Engineer: The target is the pyruvate synthase subunit PorC from Spirochaetota: MIEKTVFYGFGGQGIISLGQIWAYCGMKEGLQVSFFPFYGAEKRGGIARANCIISSTDIASPNITCASSVVVMNQDSLAPAASVCASGGLLMVNSSLVADSEIKAVCDTEKKTSGNIFKIVAIPATEMAAKLGNAKIANMVMLGAAARYTGALILDSVQTILESFFPPSKHAFIPLNVEAIRAGVSLGHL

The starting binder is: MSDRELIEKNFQVNVKYMLKEGLVTEEQVKEIKKKYEEMKKSTKPDDAPALFLKVIRYLQEVAGY

Folding the sequences together gives this model.
């Protein structure tokens, strides 16, 4: 099994934390992992990217030119995310911040220029997080969605991992983050 | 394989990539490896998540991210 996932969004949307937690969940599930963050996207309006590879075999490079799955947190990330997604790959888009017309336009462009066709999942992650009490945990909704739609991870250790990743002063927020993850895991079919 | 062994493999893969991409020099790799050994010694043996975060944060700073 190998899953190559790219996470795209603004730095303030917790993209790097999302990728770190995803990678560490893979370690706890007995898989090999590679994680590499990128901030060279300042030229793209402050876009952050994280590469995460989960594999049953050795990983030779953190580089991803053709991702199996991509998480997109905002509209500015949509075009670069689509350009790295493999044909037949999964594009999970935060539809709270990305209009359906923009998703269609990017998909049409990629089909015309590269012949690529994607599996699209629109997730209203910011709205879902806001209904739980904090819009800033939309990244945790998308973590759950990534597990749901890739099938790469179960996330059965995620609460313990959050306890290790969050400073003690933020431990009171862990139950809410776990609820956000569970909401993402419980999403319907494609 | 233990969590620490997996963290070390991730570190090695990332440093090799950073060198290949010109994000760091060979001289910098020597310092990076020294710093990694210091992080291992300063982190509790049973706290692999803390080591992972230290390593990733350090590599981000070195690469200019």
């Amino acid at each position: 099994m190998i899953e190559k996932t790219v996470f795209y969004g603004f730095g303030g949307q917790g993209i790097i934390s999302l990728g770190q937690i995803w990678a560490y969940c893979g370690m706890k599930e007995g898989l090999q992992v590679s994680f590499f963050p990128f901030y060279g996207a300042e030229k793209r309006g402050g876009i952050a990217r994280a590469n995460c590879i989960i594999s049953s075999t050795d990983i030779a490079s953190p580089n991803i030119t053709c991702a199996s799955s991509v998480v997109v947190m905002n509209q500015d990330s949509l075009a670069p995310a689509a350009s790295v997604c493999a044909s037949g790959g999964l594009l999970m888009v935060n539809s709270s911040l990305v209009a359906d017309s923009e998703i269609k336009a990017v998909c049409d462009t990629e089909k015309k220029t590269s012949g690529n066709i994607f599996k699209i999942v629109a997730i209203p992650a910011t709205e879902m997080a806001a209904k739980l009490g904090n819009a800033k945990i939309a990244n945790m909704v998308m973590l759950g969605a990534a597990a749901r739609y890739t099938g790469a991870l179960i996330l059965d250790s995620v609460q313990t991992i959050l306890e290790s990743f969050f400073p003690p002063s933020k431990h009171a927020f862990i139950p809410l983050n776990v609820e956000a993850i569970r909401a993402g895991v419980s999403l319907g079919h494609l | 394989m233990s969590d620490r062994e997996l963290i070390e493999k991730n570190f090695q893969v990332n440093v090799k990539y950073m060198l290949k991409e010109g994000l760091v020099t060979e001289e910098q790799v020597k310092e990076i490896k020294k710093k990694y050994e210091e992080m291992k010694k300063s982190t509790k043996p049973d706290d692999a998540p803390a080591l992972f975060l230290k390593v990733i944060r350090y590599l981000q700073e070195v690469a200019g991210y």

Analyst: Every structure and outcome here is computed, and none is confirmed by experiment.

Engineer: Might the F52->M/L53->A/Q60->S variant be expected to bind more poorly than the start?

Analyst: Yes, poorer binding is expected. All three sit in binder helix 3. M52 keeps target Y24, M27 and F35 but loses Q20 and F165, A53 also leaves F165, and S60 trades P37 for Y39. Smaller side chains probably cover this largely hydrophobic patch less well.

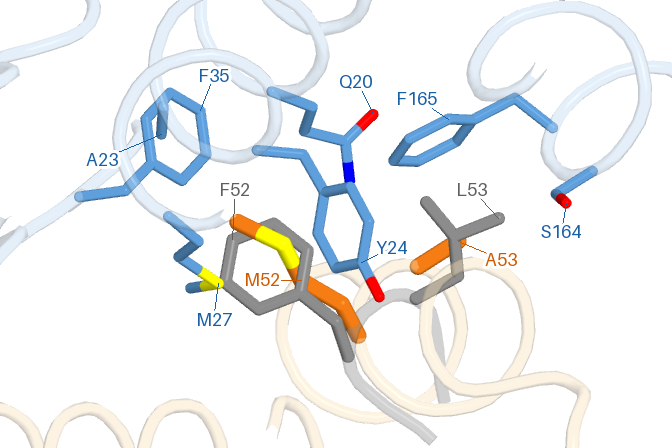
F52->M and L53->A near target Y24, M27, F35 and F165, with old side chains gray, new ones orange and target residues blue. These views use one predicted model apiece and draw its polar contacts as dashes; the text goes by what most predictions agree on, which may be fewer bonds.

Engineer: How does F52->M/Y65->F look for binding?

Analyst: Poor; predicted binding deteriorates. M52 again misses target F165. At the binder's tail, F65 lacks the hydroxyl and keeps target F36 but loses F38 and Y39. Either change could be responsible.

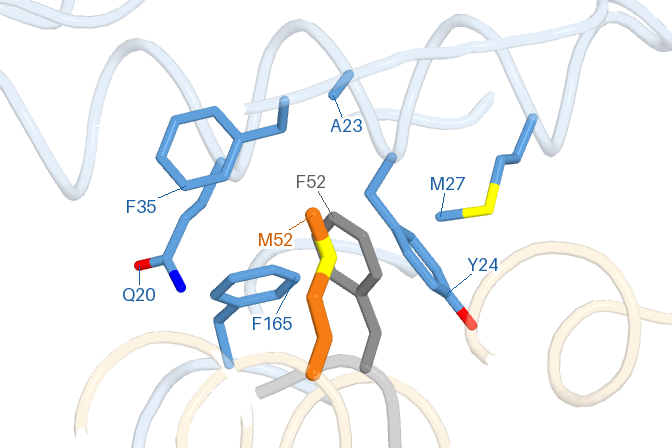
F52->M among target Q20, Y24, M27, F35 and F165.

Engineer: Should L23->V/A48->L/I56->V bind worse than the running best?

Analyst: Yes, far worse by prediction. Binder I56 in helix 3 originally rests on target F35, while loop residue L23 and helix 3's A48 only graze the target. The variant cannot be placed reliably, so its contacts offer no explanation.

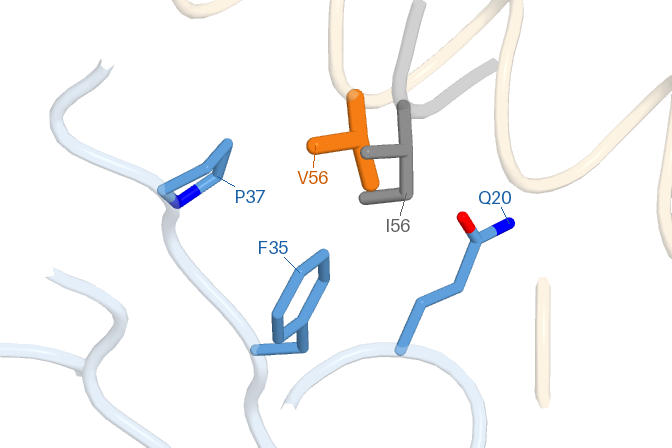
I56->V beside target Q20, F35 and P37.

Engineer: Does D3->Q/F52->L improve recognition of the target?

Analyst: No, modelled recognition worsens. In binder helix 1, neutral Q3 keeps the hydrogen bond to target Y24 but loses the salt bridge with K28. L52 retains only Y24 from the ring's broad footprint. Both losses plausibly matter.

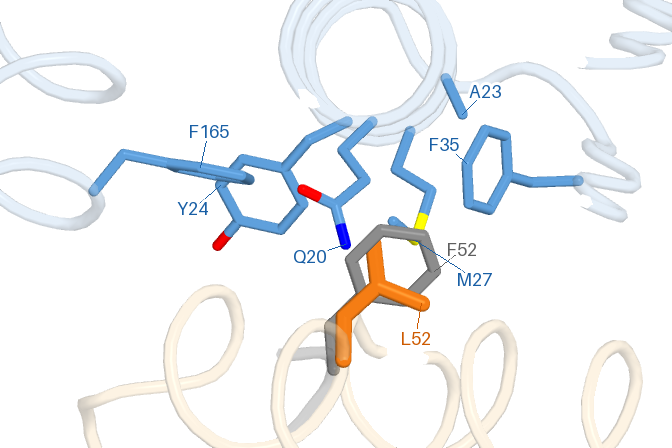
F52->L facing target Y24, M27, F35 and F165.

Engineer: With L6->Q/K9->Y/F52->M, does the binder become less sticky?

Analyst: Yes, less sticky in the prediction. In helix 1, Q6 keeps target M27 but loses Q32, and Y9 swaps the salt bridge with target D58 for a hydrogen bond to I59's backbone. M52 reaches only Y24 and M27. The blame cannot be divided.

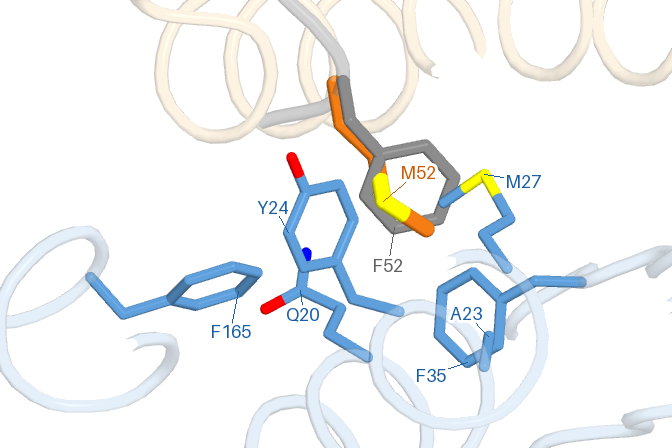
F52->M near target Q20, Y24, M27 and F35.

Engineer: Might Q60->N be expected to bind more poorly?

Analyst: Yes, it should bind less well. The amide is one carbon shorter, yet still lies against target P37. Reach may matter, but the contacts don't explain the drop.

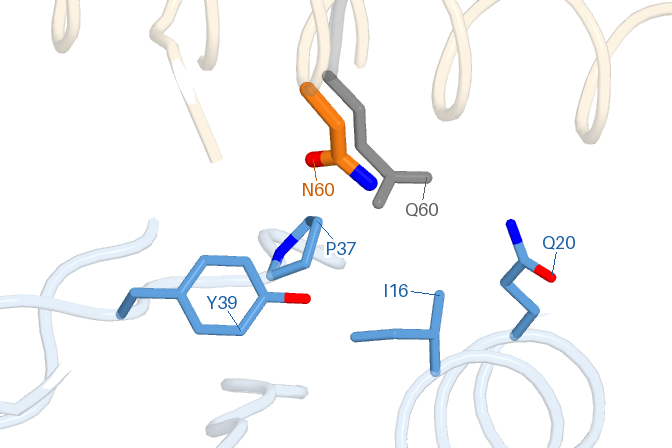
Q60->N near target P37 and Y39.

Engineer: How does K9->D look?

Analyst: Unfavorable; computed binding declines. The binder's lysine pairs with D58 in a target loop, whereas aspartate loses that bridge and merely brushes target Q32. This suggests the acidic loop prefers a positive partner.

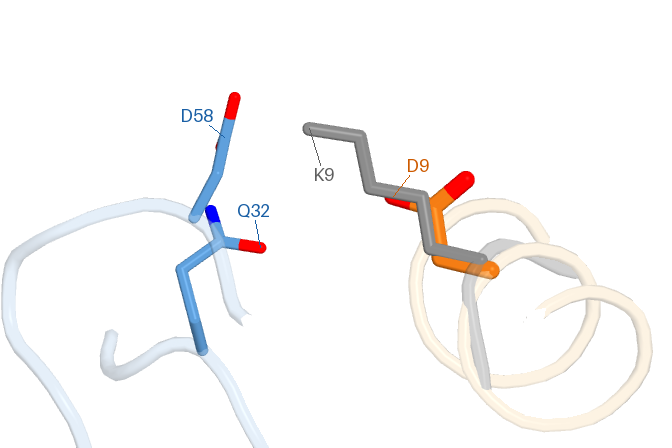
K9->D with target Q32 and D58.

Engineer: Should K9->H/Y17->F/Y65->H bind worse than the running best?

Analyst: Yes, worse binding is predicted. H9 hydrogen-bonds to the backbone of target I59 instead of pairing with D58, and H65 has no stable contact. F17, in helix 1, preserves the packing on target F36, P62 and N63, making the other two likelier causes. The starting design remains the running best.

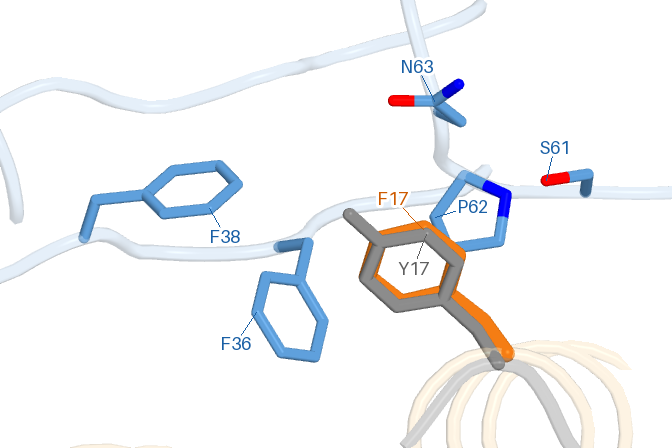
Y17->F against target F36, P62 and N63.

Engineer: Does L53->N improve recognition?

Analyst: Yes, predicted recognition improves. The binder gives up leucine's packing on target F165 for a hydrogen bond to Q20, so a polar partner seems to suit this edge of the patch. Binder K9 also gains a hydrogen bond to target Q32, and binder Q60 reaches I16. N53 is carried forward.

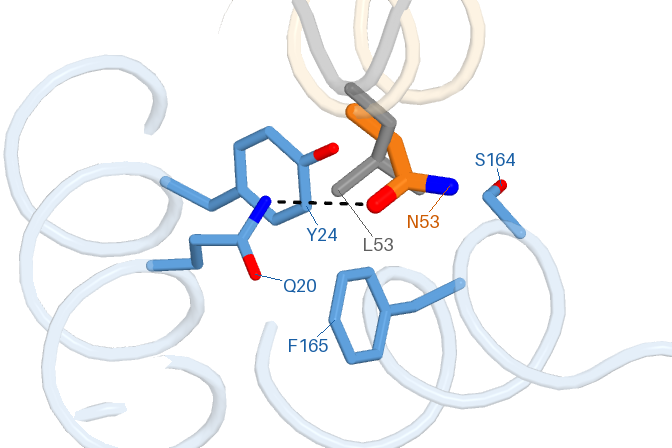
L53->N near target Q20 and F165.

Engineer: With N10->I/V13->W/F52->L, does the binder become less sticky?

Analyst: Yes, much less sticky, as modelled. In helix 1, isoleucine cannot make N10's hydrogen bond to the backbone of target F35. Bulky W13 moves from target S61 to S34, I59 and P62, while L52 only skims the target helix. The tryptophan's new contacts apparently cannot offset the losses.

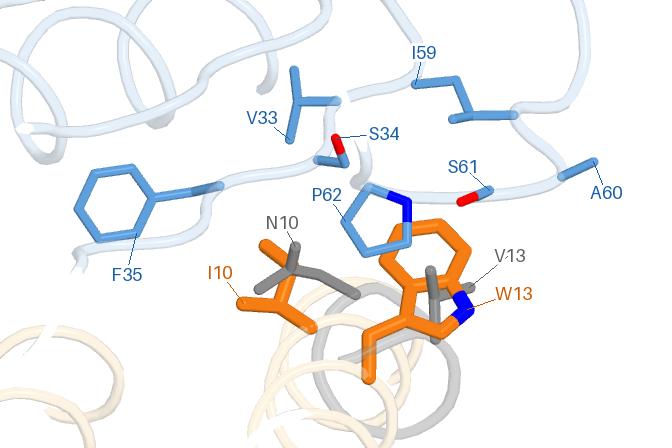
V13->W and N10->I beside target S34, F35, I59 and P62.

Engineer: Might N10->D/A63->L be expected to bind more poorly?

Analyst: No; it should bind better. D10 keeps the hydrogen bond to the backbone of target F35, presumably as an acceptor, and adds packing on S34. Late in helix 3, L63 settles on target F36, which alanine hardly reaches. Either could help, and both join the running best.

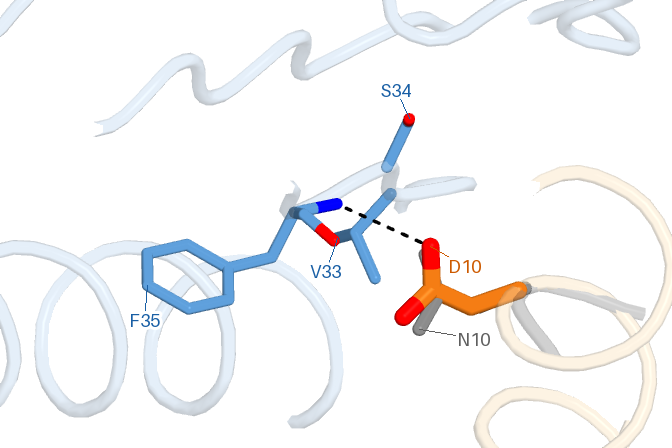
N10->D beside target V33, S34 and F35.

Engineer: How does N14->D look for binding?

Analyst: Very poor; predicted binding falls sharply. This helix 1 residue still packs on target F36 but loses its hydrogen bond to F35's backbone. The new negative charge may be the problem, pressed against the target strand one turn from binder D10.

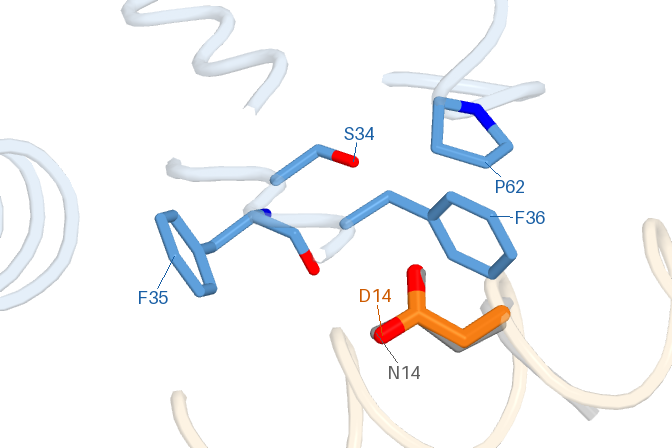
N14->D near target S34, F35 and F36.

Engineer: Should I7->Q/P49->L bind worse than the running best?

Analyst: Yes, it is expected to be worse. Polar Q7 in helix 1 all but leaves target M27. In helix 3, L49 gains target K28, I161 and a backbone hydrogen bond to Y24 but loses F165, and binder D3 loses its hold on Y24. The extra contacts may come at the cost of fit.

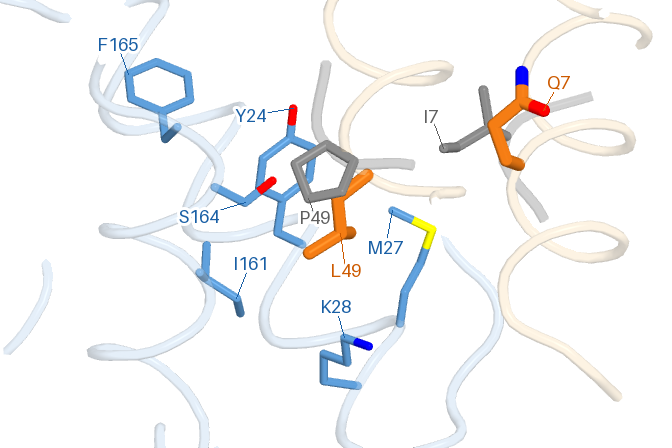
P49->L and I7->Q near target Y24, M27, K28 and F165.

Engineer: Does I56->N improve recognition?

Analyst: No; modelled recognition is about the same. N56 keeps target F35 and loses Q20, while binder N53 picks up F165. The position seems to tolerate a polar residue of similar size, but the running best keeps I56.

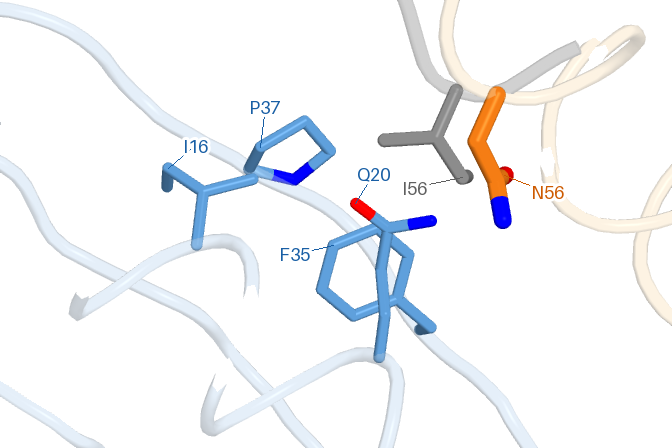
I56->N beside target Q20 and F35.

Engineer: With D3->E/I7->V/N14->S, does the binder become less sticky?

Analyst: No, it is predicted to become stickier. The longer E3 keeps the hydrogen bond to target Y24 and the bridge with K28, and now packs on K28 too. V7 still covers target M27. S14 stays on F36 without the bond to F35, which suggests that aspartate's trouble there lies more in its charge than in the lost bond. None is tested alone, and all three are kept.

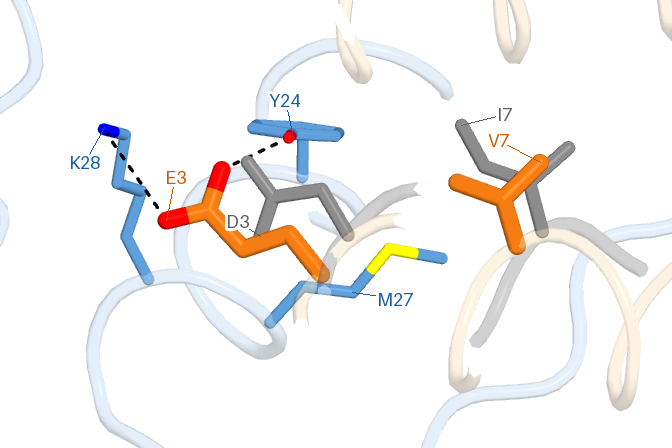
D3->E and I7->V facing target Y24, M27 and K28.

Engineer: Which design is best overall?

Analyst: That last one, predicted to bind far better than the start, with a confidently modelled interface. It carries D3->E/I7->V/N10->D/N14->S/L53->N/A63->L: MSERELVEKDFQVSVKYMLKEGLVTEEQVKEIKKKYEEMKKSTKPDDAPALFNKVIRYLQEVLGY

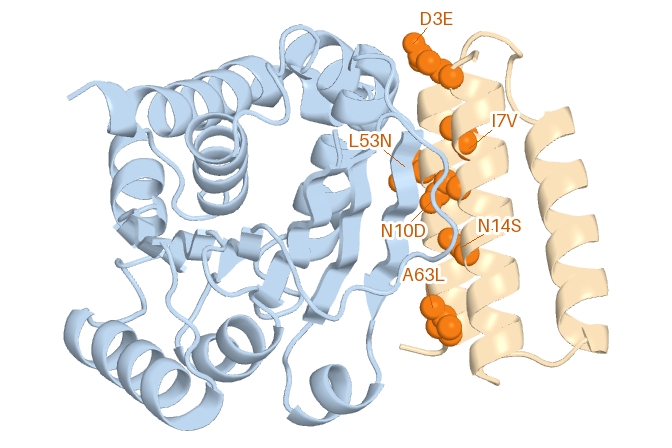
The final complex, with the target pale blue, the binder pale orange and side chains differing from the start as orange spheres.

Engineer: What does this target want from a binder?

Analyst: The predictions favor hydrophobic cover with well-placed polar partners. Binder F52 spans target Y24, M27, F35 and F165, flanked by P49 and I56; every variant replacing it fares worse, though always alongside other changes. Binder L6 and V7 cover target M27, binder Y17, M18 and L63 surround F36, and binder Y65 meets Y39.

Among the binder's polar positions, they favor an acid at 3 for target K28, lysine at 9 for D58, a hydrogen-bond acceptor at 10 for F35's backbone, a small neutral residue at 14, and asparagine at 53 for Q20. The clearest changes to avoid, each predicted to hurt on its own, are aspartate at binder position 9 or 14 and shortening binder Q60 to asparagine.